Mutating a nanobody against 2-dehydro-3-deoxy-D-gluconate 5-dehydrogenase

The target is 2-dehydro-3-deoxy-D-gluconate 5-dehydrogenase, an enzyme of sugar acid breakdown. The site is a patch of loops and neighbouring helices, and the binder is a 117-residue nanobody (VHH). All structures and binding outcomes here are predictions, with no experimental affinity measurements behind them.

Target sequence: MILSAFSLEGKVAVVTGCDTGLGQGMALGLAQAGCDIVGINIVEPTETIKQVTALGRRFLSLTADLRKIDGIPALLDRAVAEFGHIDILVNNAGLIRREDALEFSEKDWDDVMNLNIKSVFFMSQAAAKHFIAQGNGGKIINIASMLSFQGGIRVPSYTASKSGVMGVTRLMANEWAKHNINVNAIAPGYMATNNTQQLRADEQRSAEILDRIPAGRWGLPSDLMGPVVFLASSASDYVNGYTIAVDGGWLAR

Starting nanobody: EVQLVESGGGLVQPGGSLRLSCAASGGTISLFIIGWFRQAPGKEREFVAAIQGSSGNTAYADSVKGRFTISADNSKNTAYLQMNSLKPEDTAVYYCAKIEGGMESDWGQGTLVTVSS

Backbone model:
């Protein structure tokens, strides 16, 4: 039964940055497919907890500043202690800082790099150690960006970090394939979220963006539910090291 | 970019009250989480309270539960922190922040609260 290959019943997904927006959407998609959720955020994500538990799934909330990696092994240990296992890691937590490249500060550089790529690697390492010890494989889904493929402006640390995410995705996929661990990424396009609210409200800028999207619309967090469930499920067992653009065709032009 | 402007800080005696405001522009507070954080001299910034703008759901640090109340007025695009039963250890610069993607992304400039006789 092909649809059963997409089921996540009995699985536990660790999702970073699931408080709002795309991370919340992906956590809800995983929960709808059968997952209990471990959320890692700087503050308790009360709305996401409410929606996941309304689906009949369990939610463990862990608070952490993932720019600091010292506590990462303990976070994964806590998840395993609560559920007995972990099966899926979604590295969605992210930060963007904006400044002209000639004026960009080292602090904003380090903050973005520490969260967007350093934490991704060390979260993945800690999860992979548990996957290997459990002996059942695992799935890691990293959240890249259109700026993994394009340069943008005024966001040098973001572009560097999201470009790097594609590289470490390939490396971890190569090294951990022998342990039945898949490592892939999703690159979201232009999404209707809080980060794009002001842009979407500007009629001229919004029209210019929409003209460049072949699908003719902004993406939604729900557009990521299918892709994240696919990459988290056995339906994608032979997909490894790849970045899937979910962008309405933005990169295809 | 969301801009956040805190106001309402000042000097207050122990046991007193203050109400802090966080006025937002460049974004709609009902679409994100607003958090209050504080930083005492020589200490790391710590979480105080948060409100989910869309639902009104709240969270508080243990040290302020029962004394502080966070709220939002979506029509004024402003979040509030009502601080009652203030103690000298509440002395700090208080910051509001937009929380998104599991991390605070935009900060206000801060407002100083001093609790002393």

Numbering runs sequentially along each chain and follows no antibody scheme. On the target, loops carry D19, T20, I42, V43, D65, R67, K68 and G94, while helices supply T46, E47, K50, L115, N194, N195, Q197 and Q198.

In the starting model, the binder's CDR3 hydrogen-bonds to target D19, I42, G94 and N195. CDR1 reaches target T20, N194 and Q197, and CDR2 faces target T46 and E47. Every mutation is in the binder, and each mutant is built from and compared with the current lead, initially the starting nanobody.

1. G26S+E104A gives a large predicted gain. In CDR1, G26 only grazes target Q198, and serine finds no lasting partner. In CDR3, E104 gives up its salt bridge to target R67, leaving an alanine that brushes target I42. The backbone hydrogen bond from binder E1 to target Q198 also disappears. These lost contacts do not explain the gain, and neither mutation can be credited alone. Both enter the current lead.

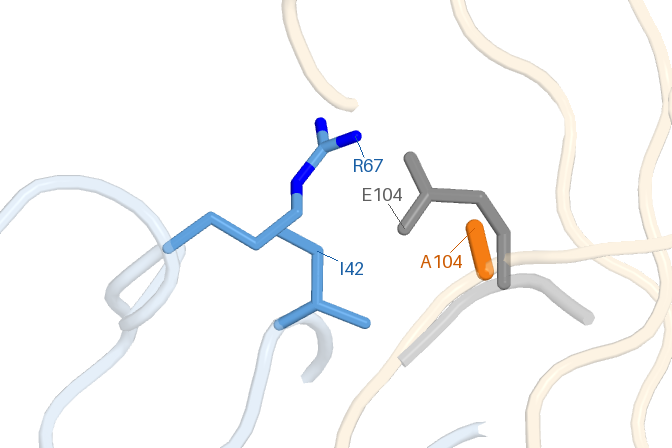
E104A near target I42 and R67, with the old side chain gray, the new one orange and target residues blue. These views use one predicted model apiece and draw its polar contacts as dashes; only those that persist from model to model count as bonds in the text.

2. I99H brings a large predicted loss. The CDR3 isoleucine rests against target V43, whereas the histidine mutant cannot be placed on the target reliably. A polar, flat ring probably makes a poor substitute for a branched hydrocarbon beside this valine. I99 stays.

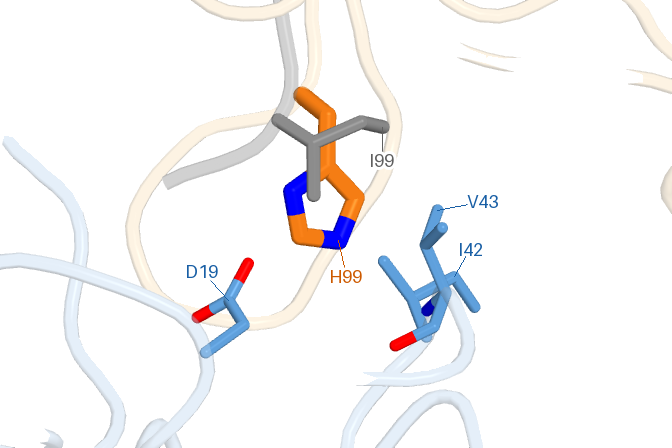
I99H with target D19, I42 and V43.

3. For G27L+F32Y, both in CDR1, the result is a predicted loss. G27 skims target Q198, and leucine makes no consistent contact. F32 only lightly meets target N194, while tyrosine lies against it and hydrogen-bonds to its backbone. Binder E100 also settles against target N195. The added contacts leave the loss unexplained, though removing glycine's flexibility may cost the loop something. Neither mutation is kept.

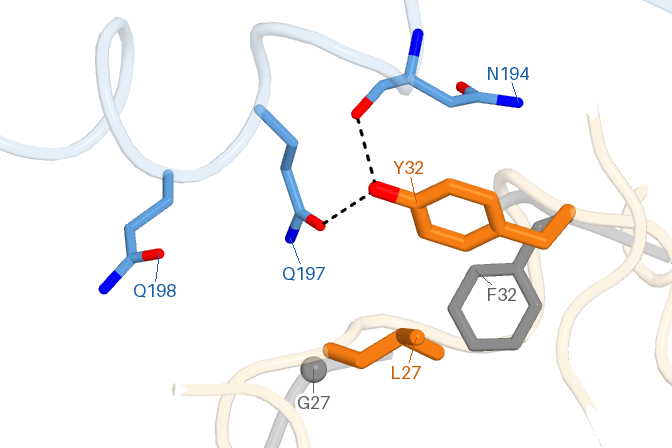
F32Y and G27L with target N194, Q197 and Q198.

4. L31I+S55E comes out as a predicted loss. In CDR1, isoleucine retains the backbone hydrogen bond to target N194 and the contact with target Q197, but loses leucine's packing against N194. In CDR2, a serine that hardly reaches target E47 becomes a glutamate pressed against it. Repulsion between the acids and poorer packing are both plausible causes. The current lead stands.

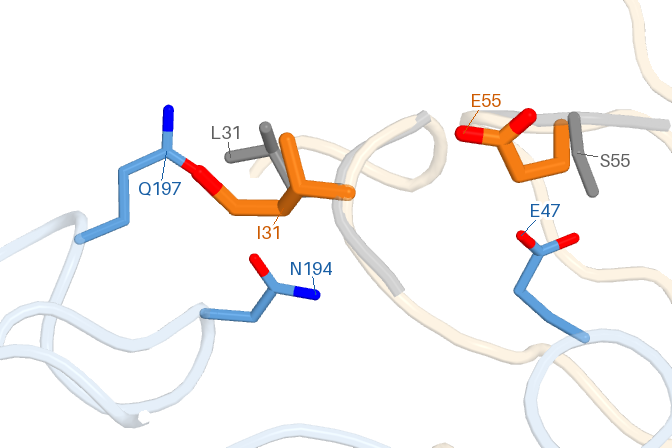
L31I and S55E with target E47, N194 and Q197.

5. G27L+I99S also yields a predicted loss. L27 again has no stable partner, and serine abandons the contact I99 makes with target V43. The nanobody shifts: its I33 moves from target T20 to V43, its L31 leaves target Q197, and its N57 loses a hydrogen bond to target E47. Binder R45 ends up near the similarly positive R97 and K107 of the target. I99 may help hold the orientation, although G27L clouds that inference. The pair is dropped.

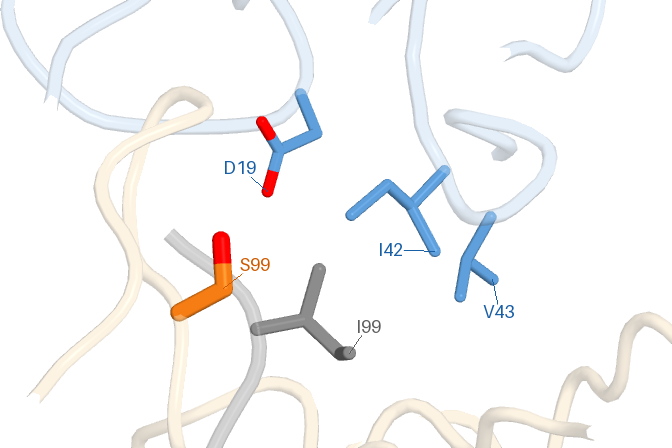
I99S with target D19, I42 and V43.

6. With G101R there is a predicted gain. This CDR3 position keeps its backbone hydrogen bonds to target D19 and G94, and arginine adds packing against G94. Its long, flexible side chain may cover the target loop without disturbing those bonds. No salt bridge appears, so a role for the charge is unproven. R101 joins G26S and E104A in the current lead.

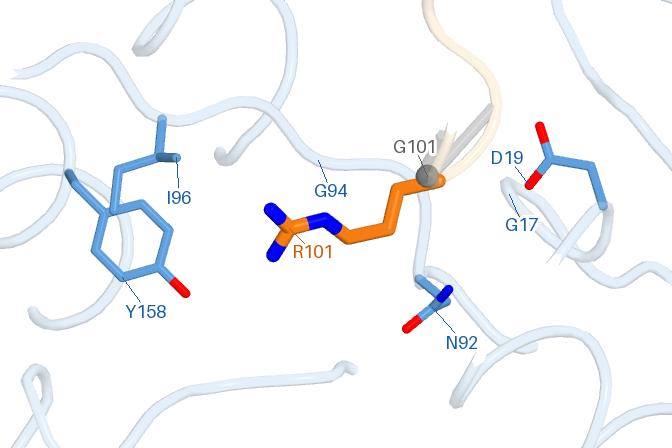
G101R with target G17, D19, N92, G94, I96 and Y158.

7. N57S+K98Y leaves predicted binding essentially level. In CDR2, N57 loses its hydrogen bond to target E47, and serine just skims target T46 and E47. In CDR3, K98 loses its hydrogen bond to target N195, with no lasting replacement from tyrosine. Binder D106 gains a salt bridge to target K107 but also approaches the acidic target D108. The changes may offset each other, or the lost bonds may matter little. The current lead is retained.

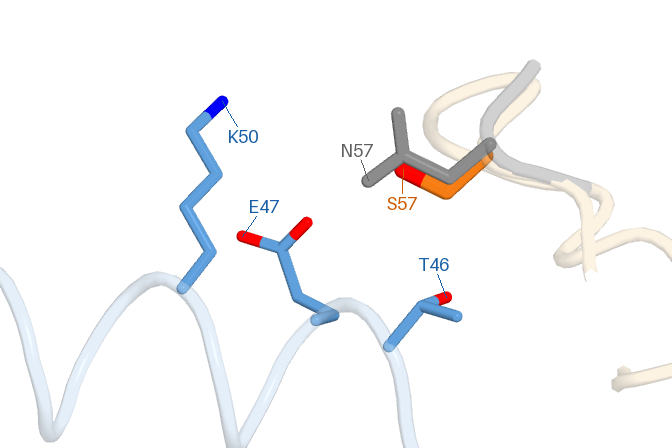
N57S with target T46, E47 and K50.

8. R101H produces a large predicted loss. Like arginine, histidine keeps the backbone bonds to target D19 and G94 and lies against G94, so the contacts do not account for the difference. A shorter, stiffer and mostly neutral side chain may suit this space less well. R101 remains.

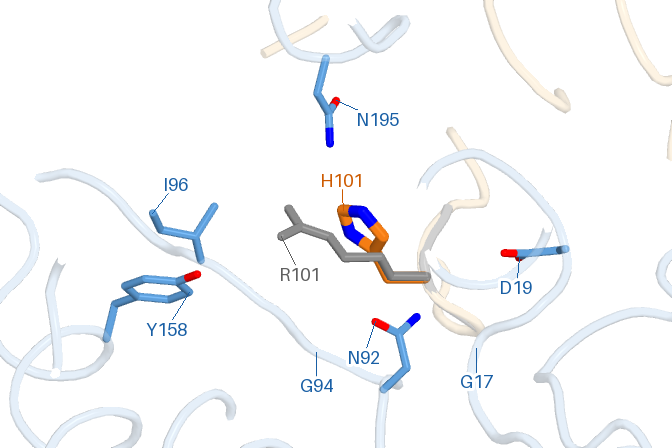
R101H with target D19, G94, I96, Y158 and N195.

9. A predicted loss follows R101T. Threonine preserves the same backbone bonds and extends the packing from target G94 to N92 and A93. Touching more of the target loop is evidently not enough, and arginine's reach or charge may be what is missing. Threonine is not adopted.

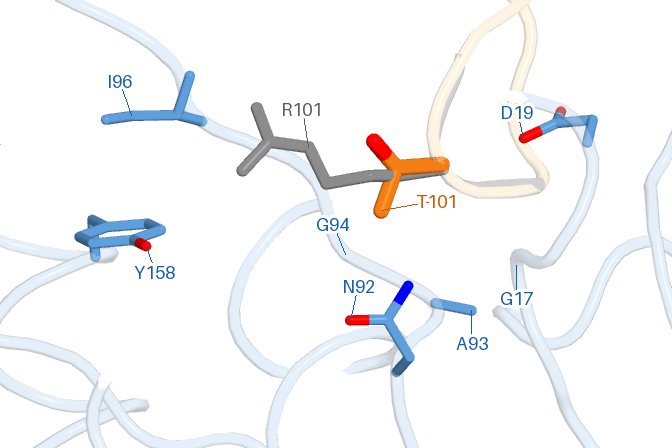
R101T with target D19, N92, A93 and G94.

10. N57K+E100D registers a large predicted loss. K57 trades the hydrogen bond to target E47 for contact with target T46, placing its positive charge near target K50. In CDR3, D100 keeps glutamate's hydrogen bond to target N195 and adds one to target T20, but sits close to the negative target D19. Either repulsion could outweigh the new contacts. Both mutations are discarded.

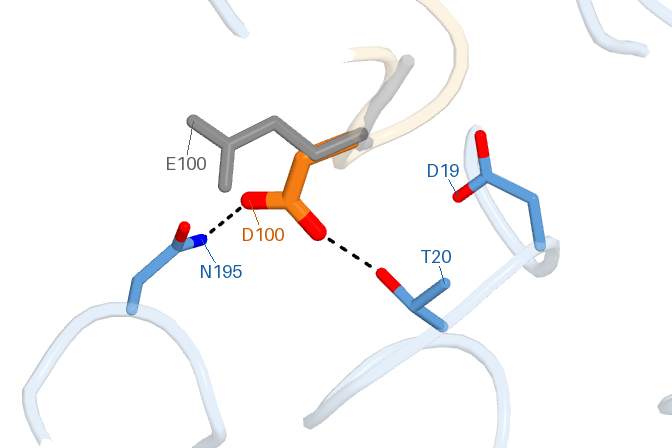
E100D with target D19, T20 and N195.

11. R101L leads to a large predicted loss. Arginine's hold on target D19 and G94 gives way to a complex too uncertain to interpret. Together with histidine and threonine, this suggests that bulk alone does not help here and that arginine's length, flexibility or charge matters. The current lead keeps R101.

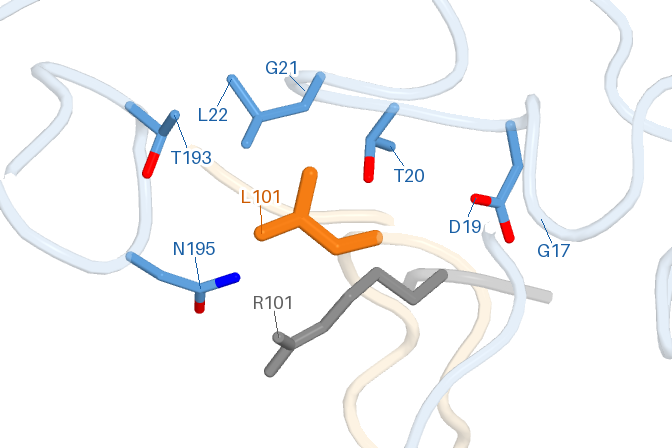
R101L, laid onto the earlier design's pose, with target G17, D19, T20, G21, L22, T193 and N195.

12. The outcome for N57D+I99L is a predicted loss. D57 forms a salt bridge with target K50 but brings a negative charge near target E47, the asparagine's former hydrogen-bond partner. With opposite charges side by side on this helix, either charge on the binder risks repulsion. Meanwhile I99, which in the current lead contacts both target I42 and V43, becomes a leucine that holds only V43. Either mutation could be responsible, and neither is kept.

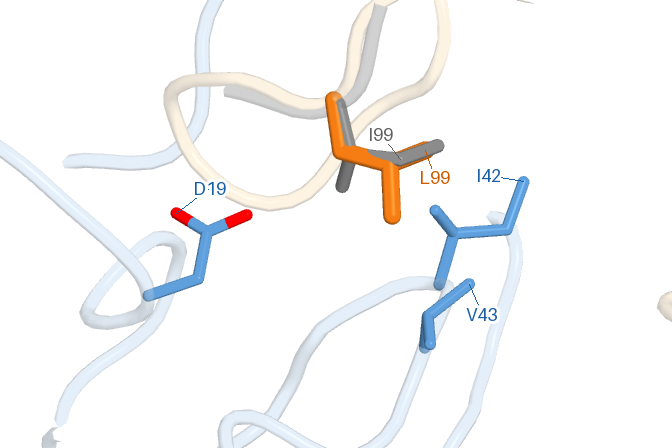
I99L with target D19, I42 and V43.

13. I33M results in a predicted loss. This CDR1 isoleucine sits against target T20, while methionine contacts target V43 instead. The swap suggests that the fit against T20 is worth more than another contact with V43. I33 stays.

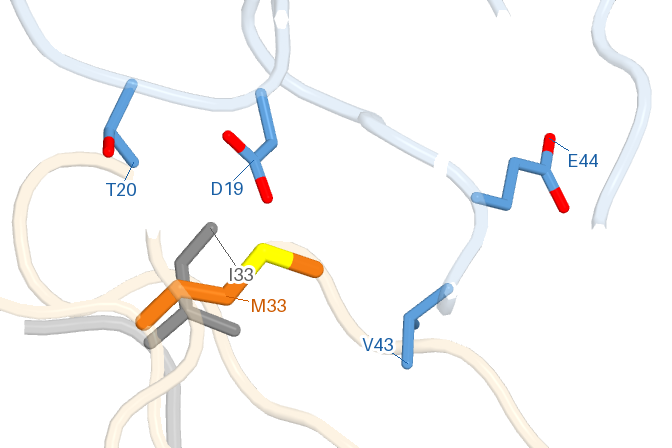
I33M with target D19, T20, V43 and E44.

14. I33V shows a large predicted loss. Valine is branched like isoleucine but one carbon shorter, and it scarcely reaches target T20. Both substitutions at this position give up close contact with T20, which supports the inference that isoleucine's particular length and shape matter. The current lead is unchanged.

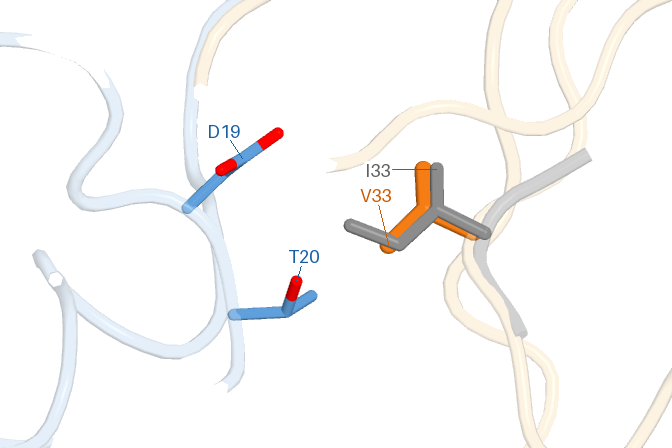
I33V with target D19 and T20.

15. G102P+S105Y, both in CDR3, incurs a large predicted loss. In the current lead, the G102 backbone hydrogen-bonds to target D19 and I42, and S105 grazes target L95. The mutant has no trustworthy binding arrangement. Proline restricts the backbone and lacks an amide hydrogen, so it may break that bonding, though the bulky tyrosine could also interfere. The pair is set aside.

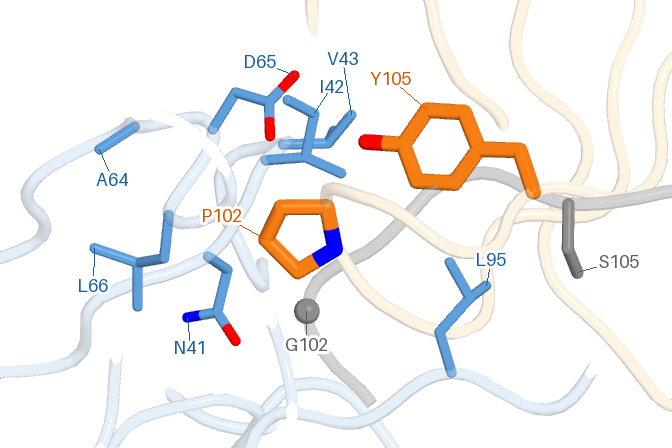
G102P and S105Y, laid onto the earlier design's pose, with target N41, I42, V43, D65 and L95.

16. K98M+I99L ends in a large predicted loss. Methionine does not replace lysine's hydrogen bond to target N195, and leucine again keeps target V43 while losing I42. Binder E100 gains packing against target N195. Since the K98 bond also vanishes in mutant 7 with little net effect, I99L is a reasonable suspect, but it is never tested alone. Neither mutation carries forward.

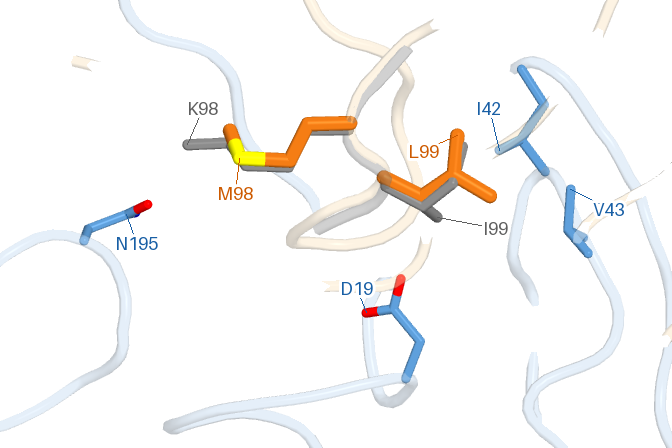
I99L and K98M with target D19, I42, V43 and N195.

17. From A50I+A104G comes a large predicted loss. In CDR2, isoleucine turns alanine's glancing contact with target V43 into closer packing. In CDR3, glycine brushes target I42 and L95 much as alanine does. The contacts give no clear reason, although crowding near V43 or a looser CDR3 is possible. Both alanines are retained.

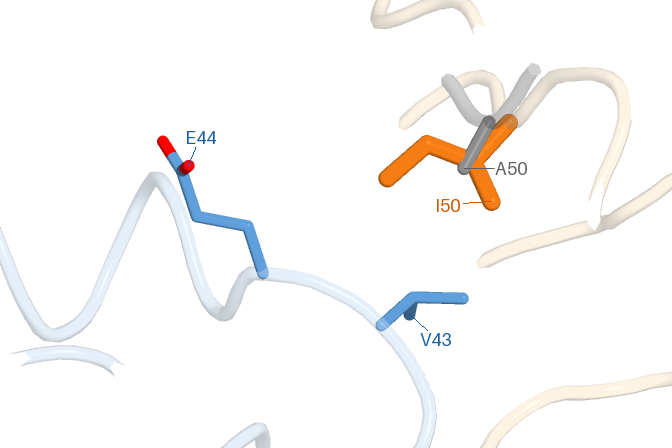
A50I with target V43 and E44.

The best design overall is mutant 6, G26S+G101R+E104A. It shows a large predicted gain over the starting nanobody, and its modelled interface is moderately confident.

Final nanobody: EVQLVESGGGLVQPGGSLRLSCAASSGTISLFIIGWFRQAPGKEREFVAAIQGSSGNTAYADSVKGRFTISADNSKNTAYLQMNSLKPEDTAVYYCAKIERGMASDWGQGTLVTVSS

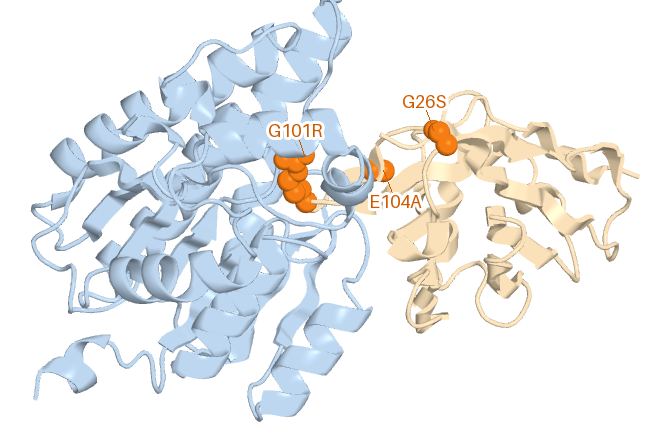
The whole final complex, with the target pale blue, the binder pale orange and the side chains that differ from the start as orange spheres.

The predictions favor a binder whose CDR3 backbone, at positions 101 and 102, hydrogen-bonds to target D19, G94 and I42. Arginine does best among the residues tried at 101, and glycine is the safer choice at 102. Isoleucine is preferred at 33, against target T20, and at 99, against target I42 and V43. S26 and A104 are favored as a pair, so the original salt bridge to target R67 appears dispensable.

Around this core, binder L31 and F32 lie against target N194, and binder K98 and E100 hydrogen-bond to target N195. Binder M103 rests on target D65, R67 and L115. From the framework, F37 and F47 cover target I42 and V43, and E44 pairs with target K68. None of these surrounding residues is tested singly.

The predictions favor a neutral, polar residue at binder position 57, facing target E47 and K50. They caution against bringing acids close to target D19 or E47, or a base close to target K50, although that evidence comes from paired mutations. They also discourage reshaping either isoleucine, stiffening position 102 with proline, or adding bulk merely to make more contact.